# Side-chain replacements in a nanobody against a thioredoxin-like fold protein

The starting design is a 114-residue nanobody (VHH), modelled against helices and adjoining loops of its target, a thioredoxin-like fold domain-containing protein. All structures and binding outcomes described here are computational predictions, not measurements.

Target sequence, possibly one domain of the protein: MTKQNIKVLGSGCATCETLYNKVLAVAKEIEPTTEVEYSTDISKIVELGAMSSPVFAINDKIITAGRIPDDEEIKTAILENSKI

Starting binder: QVQLVESGGGLVQAEGSLRLSCLVSGDDSDFLFMGWYRQAPGKQREFVARILKSGKTIYADSVRGRFTISKDNSKKTLYLQMGSLQPEDTAVYYCRLFLKGNYWGQGTQVTVSS

Co-folded model of the target and the binder:
């Protein structure tokens, strides 16, 4: 059974935290019990094949890297790539 | 306001088929997605299928190829065509509509016997 995993990877900077808070807010609007992983482990960024931070990923698929998507982009990505 | 009413559940033998319907009453013109979820006894509610405003469909891996979600906008009805049913598909099935919040139906029981 595939676990649904929504995550934000980054260095812990303000931009990374902003992305995390936006992704969390949108995910909870769709499903209030949703958890979003936030990690500052740079090796995970490299493992996914991303070249920049912050990274927004769903089930190990890179959605965006090196930028903050708007709320509609986040919502579409969650609805298309997760099963929450 | 929006209300959802499911129908079409029942008892069916394994390998059988059912079609669930979800009638939407109220204004659904601005919905973002509709979908089906199910909850078996003692388990958490799980995603089954979703249809987006664009018409794109997403399925749980366990039902892909056996279930088909569709929507008839003129009848304001969401469907779930369930084929090749197995005992593990036994659950209460819930219709969901996401507009500016979540709307859920009351659920309809599907029981698949061997």
């Amino acid at each position: 059974m595939t676990k649904q995993n929504i995550k934000v990877l980054g260095s812990g900077c303000a931009t990374c935290e902003t992305l995390y808070n936006k992704v969390l807010a949108v995910a909870k609007e769709i499903e209030p019990t949703t958890e979003v992983e936030y990690s500052t482990d740079i090796s995970k960024i490299v493992e996914l094949g991303a070249m920049s931070s912050p990274v927004f990923a769903i089930n190990d698929k890179i959605i965006t890297a090196g930028r903050i998507p708007d709320d509609e982009e986040i919502k579409t990505a969650i609805l298309e790539n997760s099963k929450i | 306001q929006v209300q959802l009413v499911e129908s079409g559940g029942g008892l069916v033998q394994a390998e059988g088929s059912l079609r669930l319907s979800c009638l939407v009453s109220g204004d659904d013109s601005d919905f973002l997605f509709m979908g089906w979820y199910r909850q078996a006894p003692g388990k958490q509610r799980e995603f089954v299928a979703r249809i987006l405003k664009s018409g794109k469909t997403i399925y749980a891996d366990s039902v892909r190829g056996r279930f088909t979600i569709s929507k008839d906008n003129s009848k304001k009805t969401l469907y779930l065509q369930m084929g090749s049913l197995q005992p593990e598909d036994t659950a209460v099935y819930y219709c969901r509509l996401f507009l500016k919040g979540n709307y859920w139906g009351q659920g309809t029981q599907v029981t698949v016997s061997s």

Residues are numbered sequentially along each chain, not by an antibody scheme. The binder's Phe33, Arg50 and Leu52 gather around target Leu79, while its Leu52 and Lys56 rest against target Glu80. In CDR3, Arg96 and Phe98 reach target Ile30 and Glu29, respectively. From the framework, Tyr37 hydrogen-bonds to the backbone of target Ile84, Arg45 forms a salt bridge with target Glu31, and Phe47 lies against target Lys83, with the like charge of binder Arg64 nearby.

Each candidate is made from the incumbent, the best design so far, and is compared with it.

## 1. R50H

Arg50 in CDR2 lies against target Leu79 and hydrogen-bonds to the target backbone at Leu79, Ser82 and Ile84. Its replacement with histidine is computed to be strongly unfavorable. No reliable pose emerges, probably because the short, mostly uncharged ring cannot span the backbone oxygens that arginine reaches.

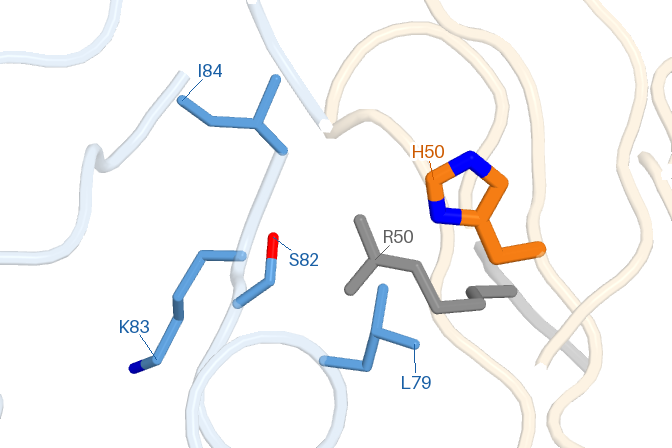
R50H near target Leu79, Ser82, Lys83 and Ile84, with the old side chain in gray, the new one in orange and target residues in blue. In every panel, a dashed line is a polar contact in that particular model; only those that persist from model to model count as bonds in the text.

## 2. D30N/I58E

Asp30 in CDR1 has no persistent contact with the target, and Ile58 in CDR2 only grazes target Leu79 and Glu80. Together, the replacements are computed to be highly unfavorable, and the binder cannot be placed with confidence. A new carboxylate near target Glu80 may be repelled, although the two effects are not separated.

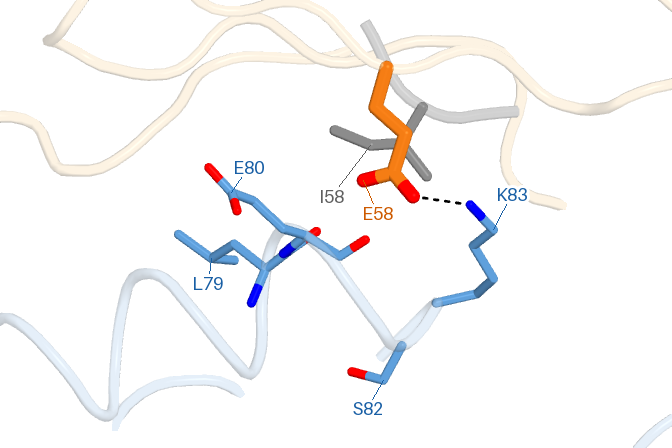
I58E with target Leu79, Glu80, Ser82 and Lys83.

## 3. N102M

Methionine replaces Asn102, a CDR3 residue in marginal contact with target Glu29. The candidate is computed to be neutral and is not kept. Met102 brushes target Glu29 and Ile30, and binder Leu32 gains contact with target Leu79. Position 102 seems too peripheral for this change to matter.

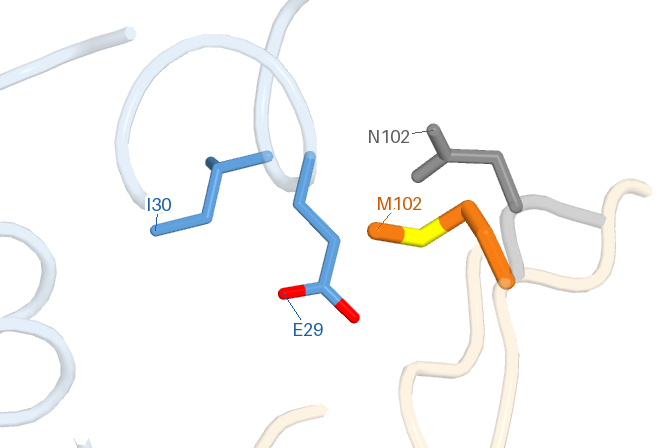
N102M beside target Glu29 and Ile30.

## 4. R96Y/F98Y

Two CDR3 residues become tyrosine: Arg96, which hydrogen-bonds to the backbone of target Ile30, and Phe98, which leans on target Glu29. This pair is computed to be strongly unfavorable, so the starting design remains the incumbent. There is no dependable pose to inspect. Loss of the arginine's bond is a plausible cause, but Tyr98 may also contribute.

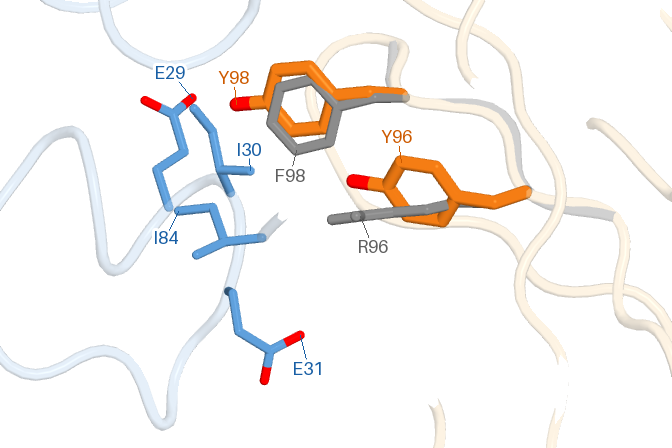
R96Y/F98Y laid onto the earlier design's pose, with target Glu29, Ile30, Glu31 and Ile84.

## 5. F33Y/F98Q

Phe33 in CDR1, which covers target Leu79, gains a hydroxyl, while Phe98 in CDR3, against target Glu29, becomes glutamine. The combination is computed to be favorable and becomes the incumbent.

The pose shifts. Tyr33 lies against target Leu79 and Glu80 and hydrogen-bonds to the latter, while Gln98 meets target Leu79 and bonds through its own backbone to target Lys75. The backbone of binder Tyr59 gains a hydrogen bond to target Lys83, and binder Leu52 leaves target Leu79. The gain may come from this reseating as a whole, and neither replacement can be credited alone.

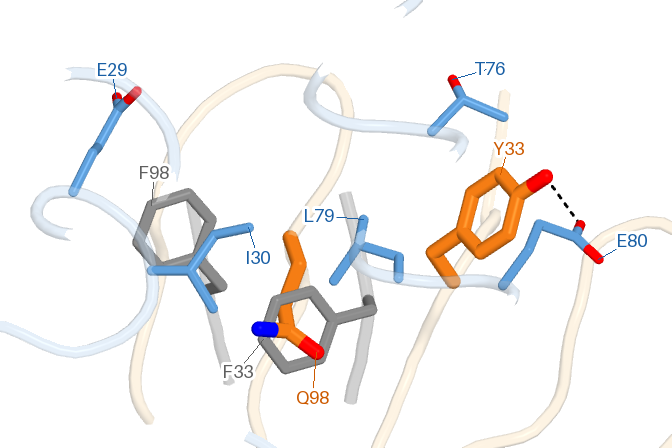
F33Y/F98Q with target Glu29, Ile30, Thr76, Leu79 and Glu80.

## 6. L99S

Leu99 in CDR3 skims target Glu72, Lys75 and Thr76. Serine here is computed to be neutral, leaving the incumbent in place. The Ser99 backbone hydrogen-bonds to target Lys75 as binder Gln98 loses its equivalent bond, which suggests an even trade.

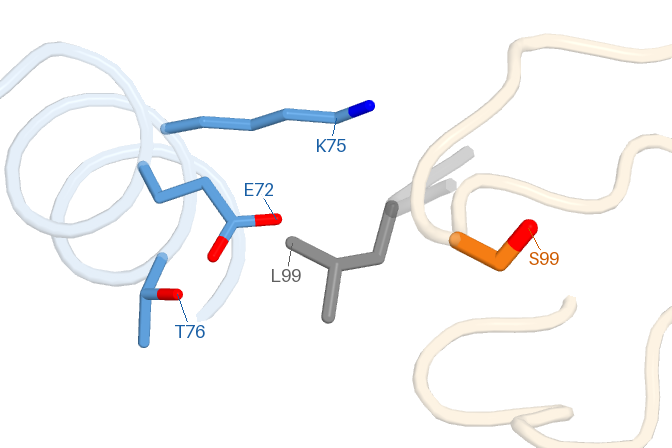
L99S near target Glu72, Lys75 and Thr76.

## 7. Y33V

Valine replaces binder Tyr33, which contacts target Leu79 and Glu80 and hydrogen-bonds to the glutamate. The computed effect is neutral, and tyrosine stays. Val33 retains only the Leu79 contact, while binder Ile58 now meets target Glu80. The tyrosine's hydrogen bond therefore appears dispensable, perhaps because a neighbor compensates.

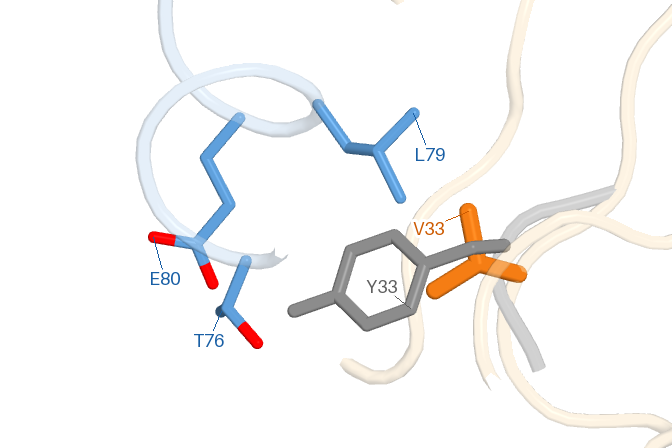
Y33V with target Thr76, Leu79 and Glu80.

## 8. R96Q

In the incumbent, Arg96 rests on target Ile30 and hydrogen-bonds to its backbone. A change to glutamine is computed to be very unfavorable and leaves the pose uncertain. Glutamine can donate hydrogen bonds, but it probably lacks the reach and positive charge that suit the backbone oxygens at this helix end.

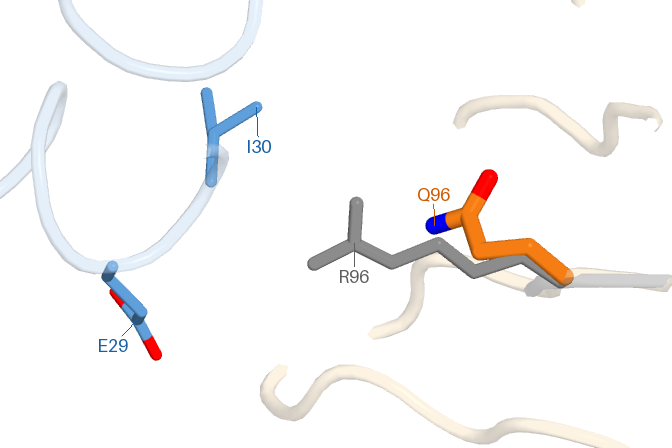
R96Q superimposed on the earlier design's pose, beside target Glu29 and Ile30.

## 9. R50M

Binder Arg50, still bonded to the backbone of target Leu79, Ser82 and Ile84, becomes methionine. This replacement is computed to be strongly unfavorable, with no trustworthy pose. Methionine keeps much of the length but has no side-chain donor, which suggests that nonpolar contact with target Leu79 is not enough.

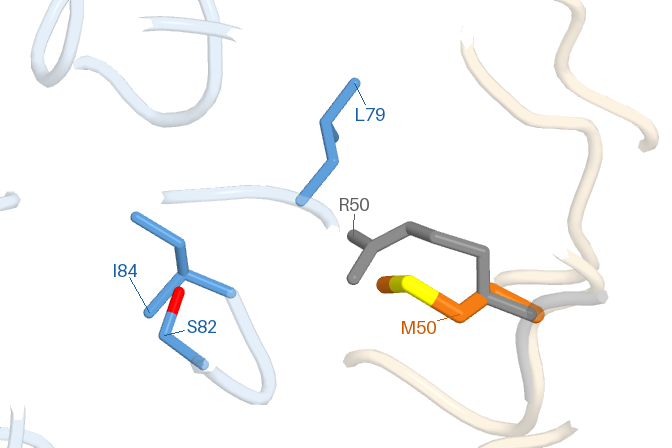
R50M laid onto the earlier design's pose, with target Leu79, Ser82 and Ile84.

## 10. I58M

Ile58 in CDR2 makes only glancing contact with target Leu79 and Ser82. Methionine is computed to be favorable and is carried forward with F33Y/F98Q. Met58 lies along target Asn81, Ser82 and Lys83. A side chain without isoleucine's branch next to the backbone may fit more easily where the target helix gives way to a loop, though the added contacts need not be the cause.

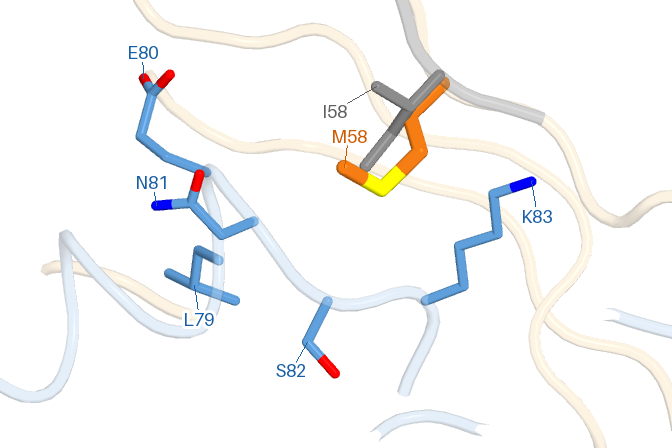
I58M with target Leu79, Glu80, Asn81, Ser82 and Lys83.

## 11. L99S

Serine is tried at position 99 of the new incumbent, where the leucine's backbone hydrogen-bonds to target Lys75. Again the result is computed to be neutral, and leucine is retained. Ser99 preserves that bond, although binder Gln98 loses its own. A main-chain interaction plausibly depends little on which of these side chains is present.

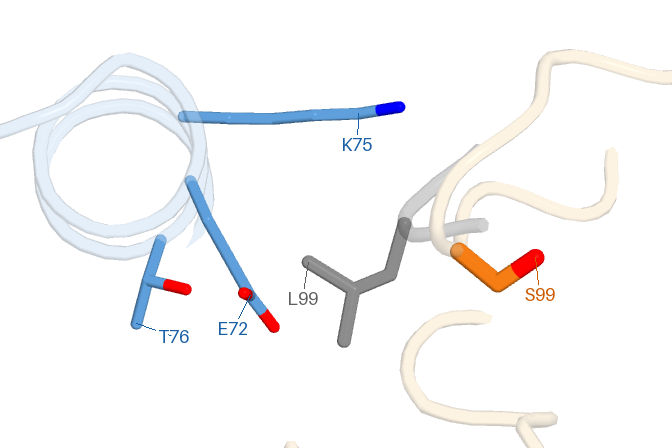
L99S alongside target Glu72, Lys75 and Thr76.

## 12. L52D

Leu52 in CDR2 sits against target Glu80. Aspartate in its place is computed to be highly unfavorable, and no convincing pose results. The replacement removes nonpolar surface and would put a negative charge beside the glutamate, either of which could be costly.

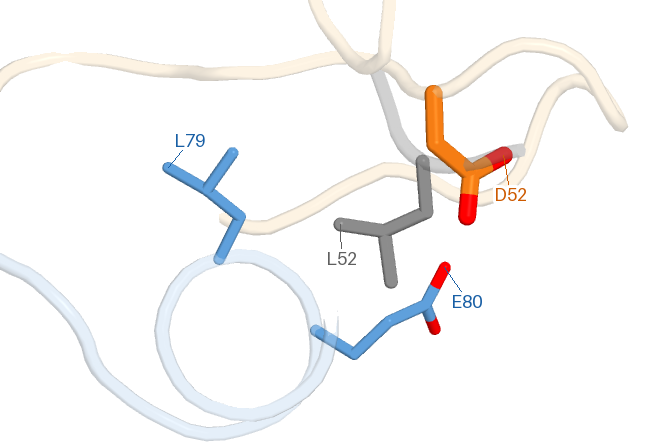
L52D overlaid on the earlier design's pose, near target Leu79 and Glu80.

## 13. R50M

Methionine again replaces binder Arg50, now with Met58 present and with the arginine's bonds to target Leu79, Ser82 and Ile84 unchanged. The candidate is computed to be strongly unfavorable and has no reliable pose. The gain at position 58 evidently cannot make up for the arginine.

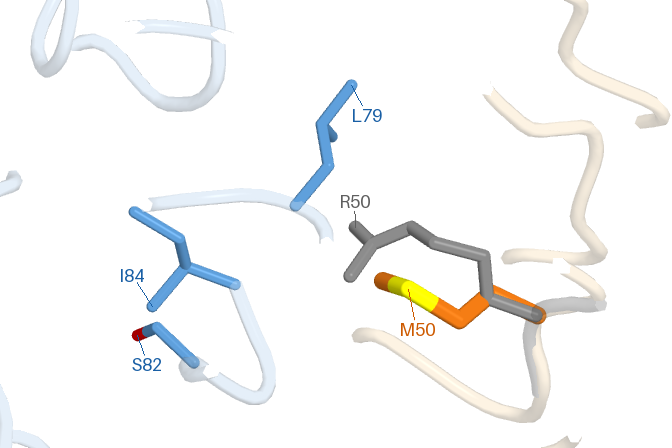
R50M placed on the earlier design's pose, beside target Leu79, Ser82 and Ile84.

## 14. R50S

Serine offers a small polar group where binder Arg50 bridges the backbone of target Leu79, Ser82 and Ile84. It is computed to be very unfavorable, and the binder's placement is unresolved. The hydroxyl probably falls well short of these partners. Together with histidine and methionine, this points to a need for both length and a charged, hydrogen-donating tip.

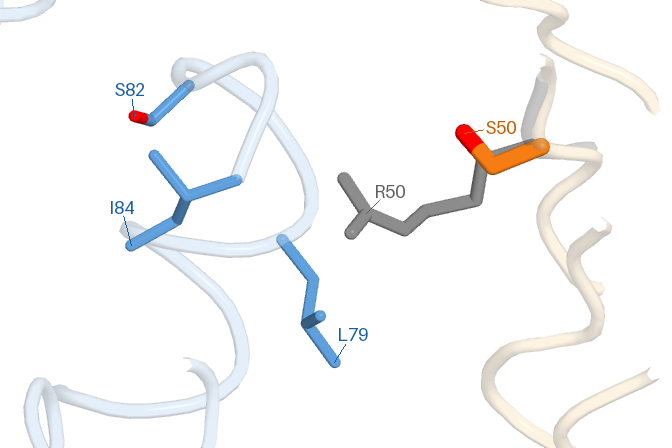
R50S laid onto the earlier design's pose, with target Leu79, Ser82 and Ile84.

## 15. L52F

Binder Leu52, in contact with target Glu80, is enlarged to phenylalanine. The change is computed to be strongly unfavorable. Phe52 touches both Leu79 and Glu80 of the target, but binder Met58 trades target Asn81 for Glu80, and binder Gln98 loses its backbone bond to target Lys75. The ring may crowd its neighbors, although these modest contact changes do not fully explain so large a penalty.

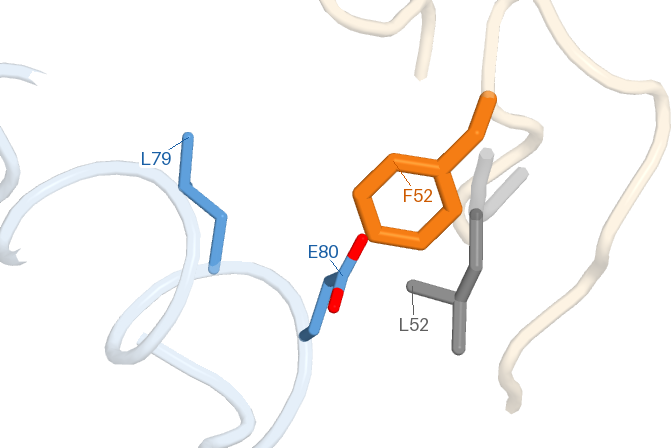
L52F against target Leu79 and Glu80.

## 16. M58L

Leucine replaces binder Met58, which runs along target Asn81, Ser82 and Lys83. This candidate is computed to be neutral, so methionine remains. Leu58 only grazes target Leu79, Glu80 and Ser82, and the contacts do not explain why it does as well. Both residues lack isoleucine's early branch, which may matter more than the extent of contact.

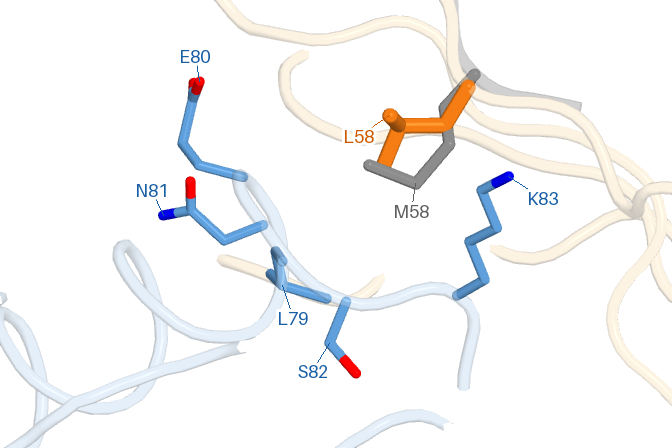
M58L with target Leu79, Glu80, Asn81, Ser82 and Lys83.

## 17. Y33W

Binder Tyr33 now lies across target Thr76, Leu79 and Glu80 and hydrogen-bonds to the glutamate. Tryptophan is computed to be unfavorable and is not adopted.

Trp33 keeps only the Leu79 contact. Binder Tyr59 loses its bond to target Lys83, and binder Gln98 loses its contacts with target Lys75 and Leu79. In exchange, binder Glu46 meets target Met1, binder Leu52 regains target Leu79, and binder Lys56 forms a salt bridge with target Glu80. Since the smaller valine is tolerated, the likely problem is that the bulky indole disturbs the surrounding fit.

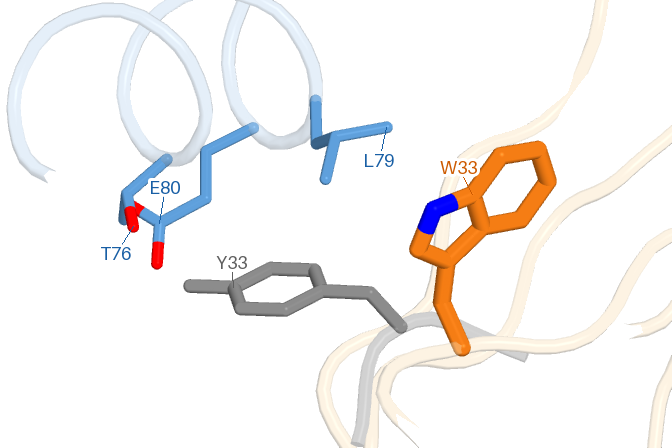
Y33W near target Thr76, Leu79 and Glu80.

## 18. K100P

Lys100 in CDR3 lightly touches target Glu72. Its replacement with proline is computed to be favorable and gives a new incumbent. Pro100 has no lasting contact with the target, so contacts do not account for the gain. Proline restricts the backbone and may help hold CDR3 in its bound shape.

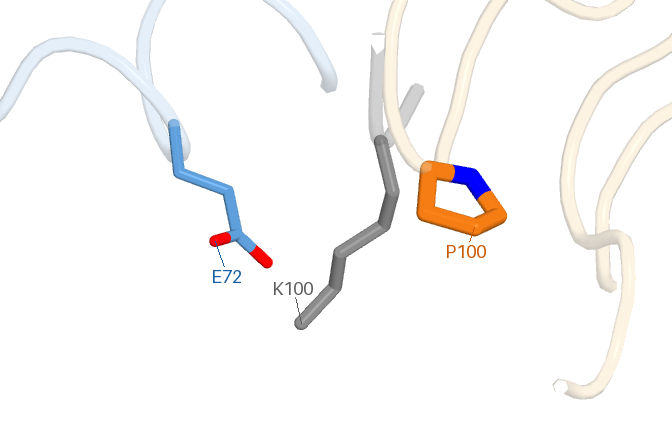
K100P with target Glu72.

## The final design and what the target favors

The best design carries F33Y/I58M/F98Q/K100P. It is computed to be far more favorable than the start, and its interface is predicted with confidence.

Final binder: QVQLVESGGGLVQAEGSLRLSCLVSGDDSDFLYMGWYRQAPGKQREFVARILKSGKTMYADSVRGRFTISKDNSKKTLYLQMGSLQPEDTAVYYCRLQLPGNYWGQGTQVTVSS

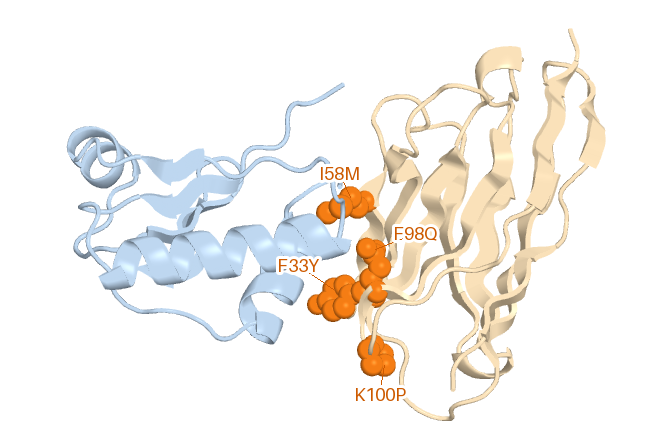
The whole final complex, with the target in pale blue, the binder in pale orange and side chains that differ from the start as orange spheres.

Above all, the predictions favor arginine at binder positions 50 and 96, where its long, positive side chain can reach the target backbone near helix ends. In the final model, Arg50 bonds to target Leu79, Ser82 and Ile84, and Arg96 to target Glu29 and Ile30.

Around target Leu79 and Glu80, they favor uncharged side chains of limited bulk. Tyrosine or valine suits binder position 33, leucine suits 52, and methionine or leucine suits 58. Binder Gln98 also covers target Leu79, though its benefit is seen only together with Tyr33. Farther along CDR3, the backbones of Gln98 and Gly101 bond to target Lys75, proline is preferred to lysine at 100, and positions 99 and 102 tolerate the replacements tried.

Several untested binder residues complete the modelled interface. Tyr37 and Phe47 meet target Ile84, Phe47 and Tyr59 engage target Lys83, and Asp61 forms a salt bridge with that lysine while hydrogen-bonding to target Thr2.

For predicted binding, the changes to avoid are loss of Arg50 or Arg96, aspartate or phenylalanine at 52, and tryptophan at 33. Glutamate at 58, close to target Glu80, is also suspect, although that evidence comes only from a paired replacement.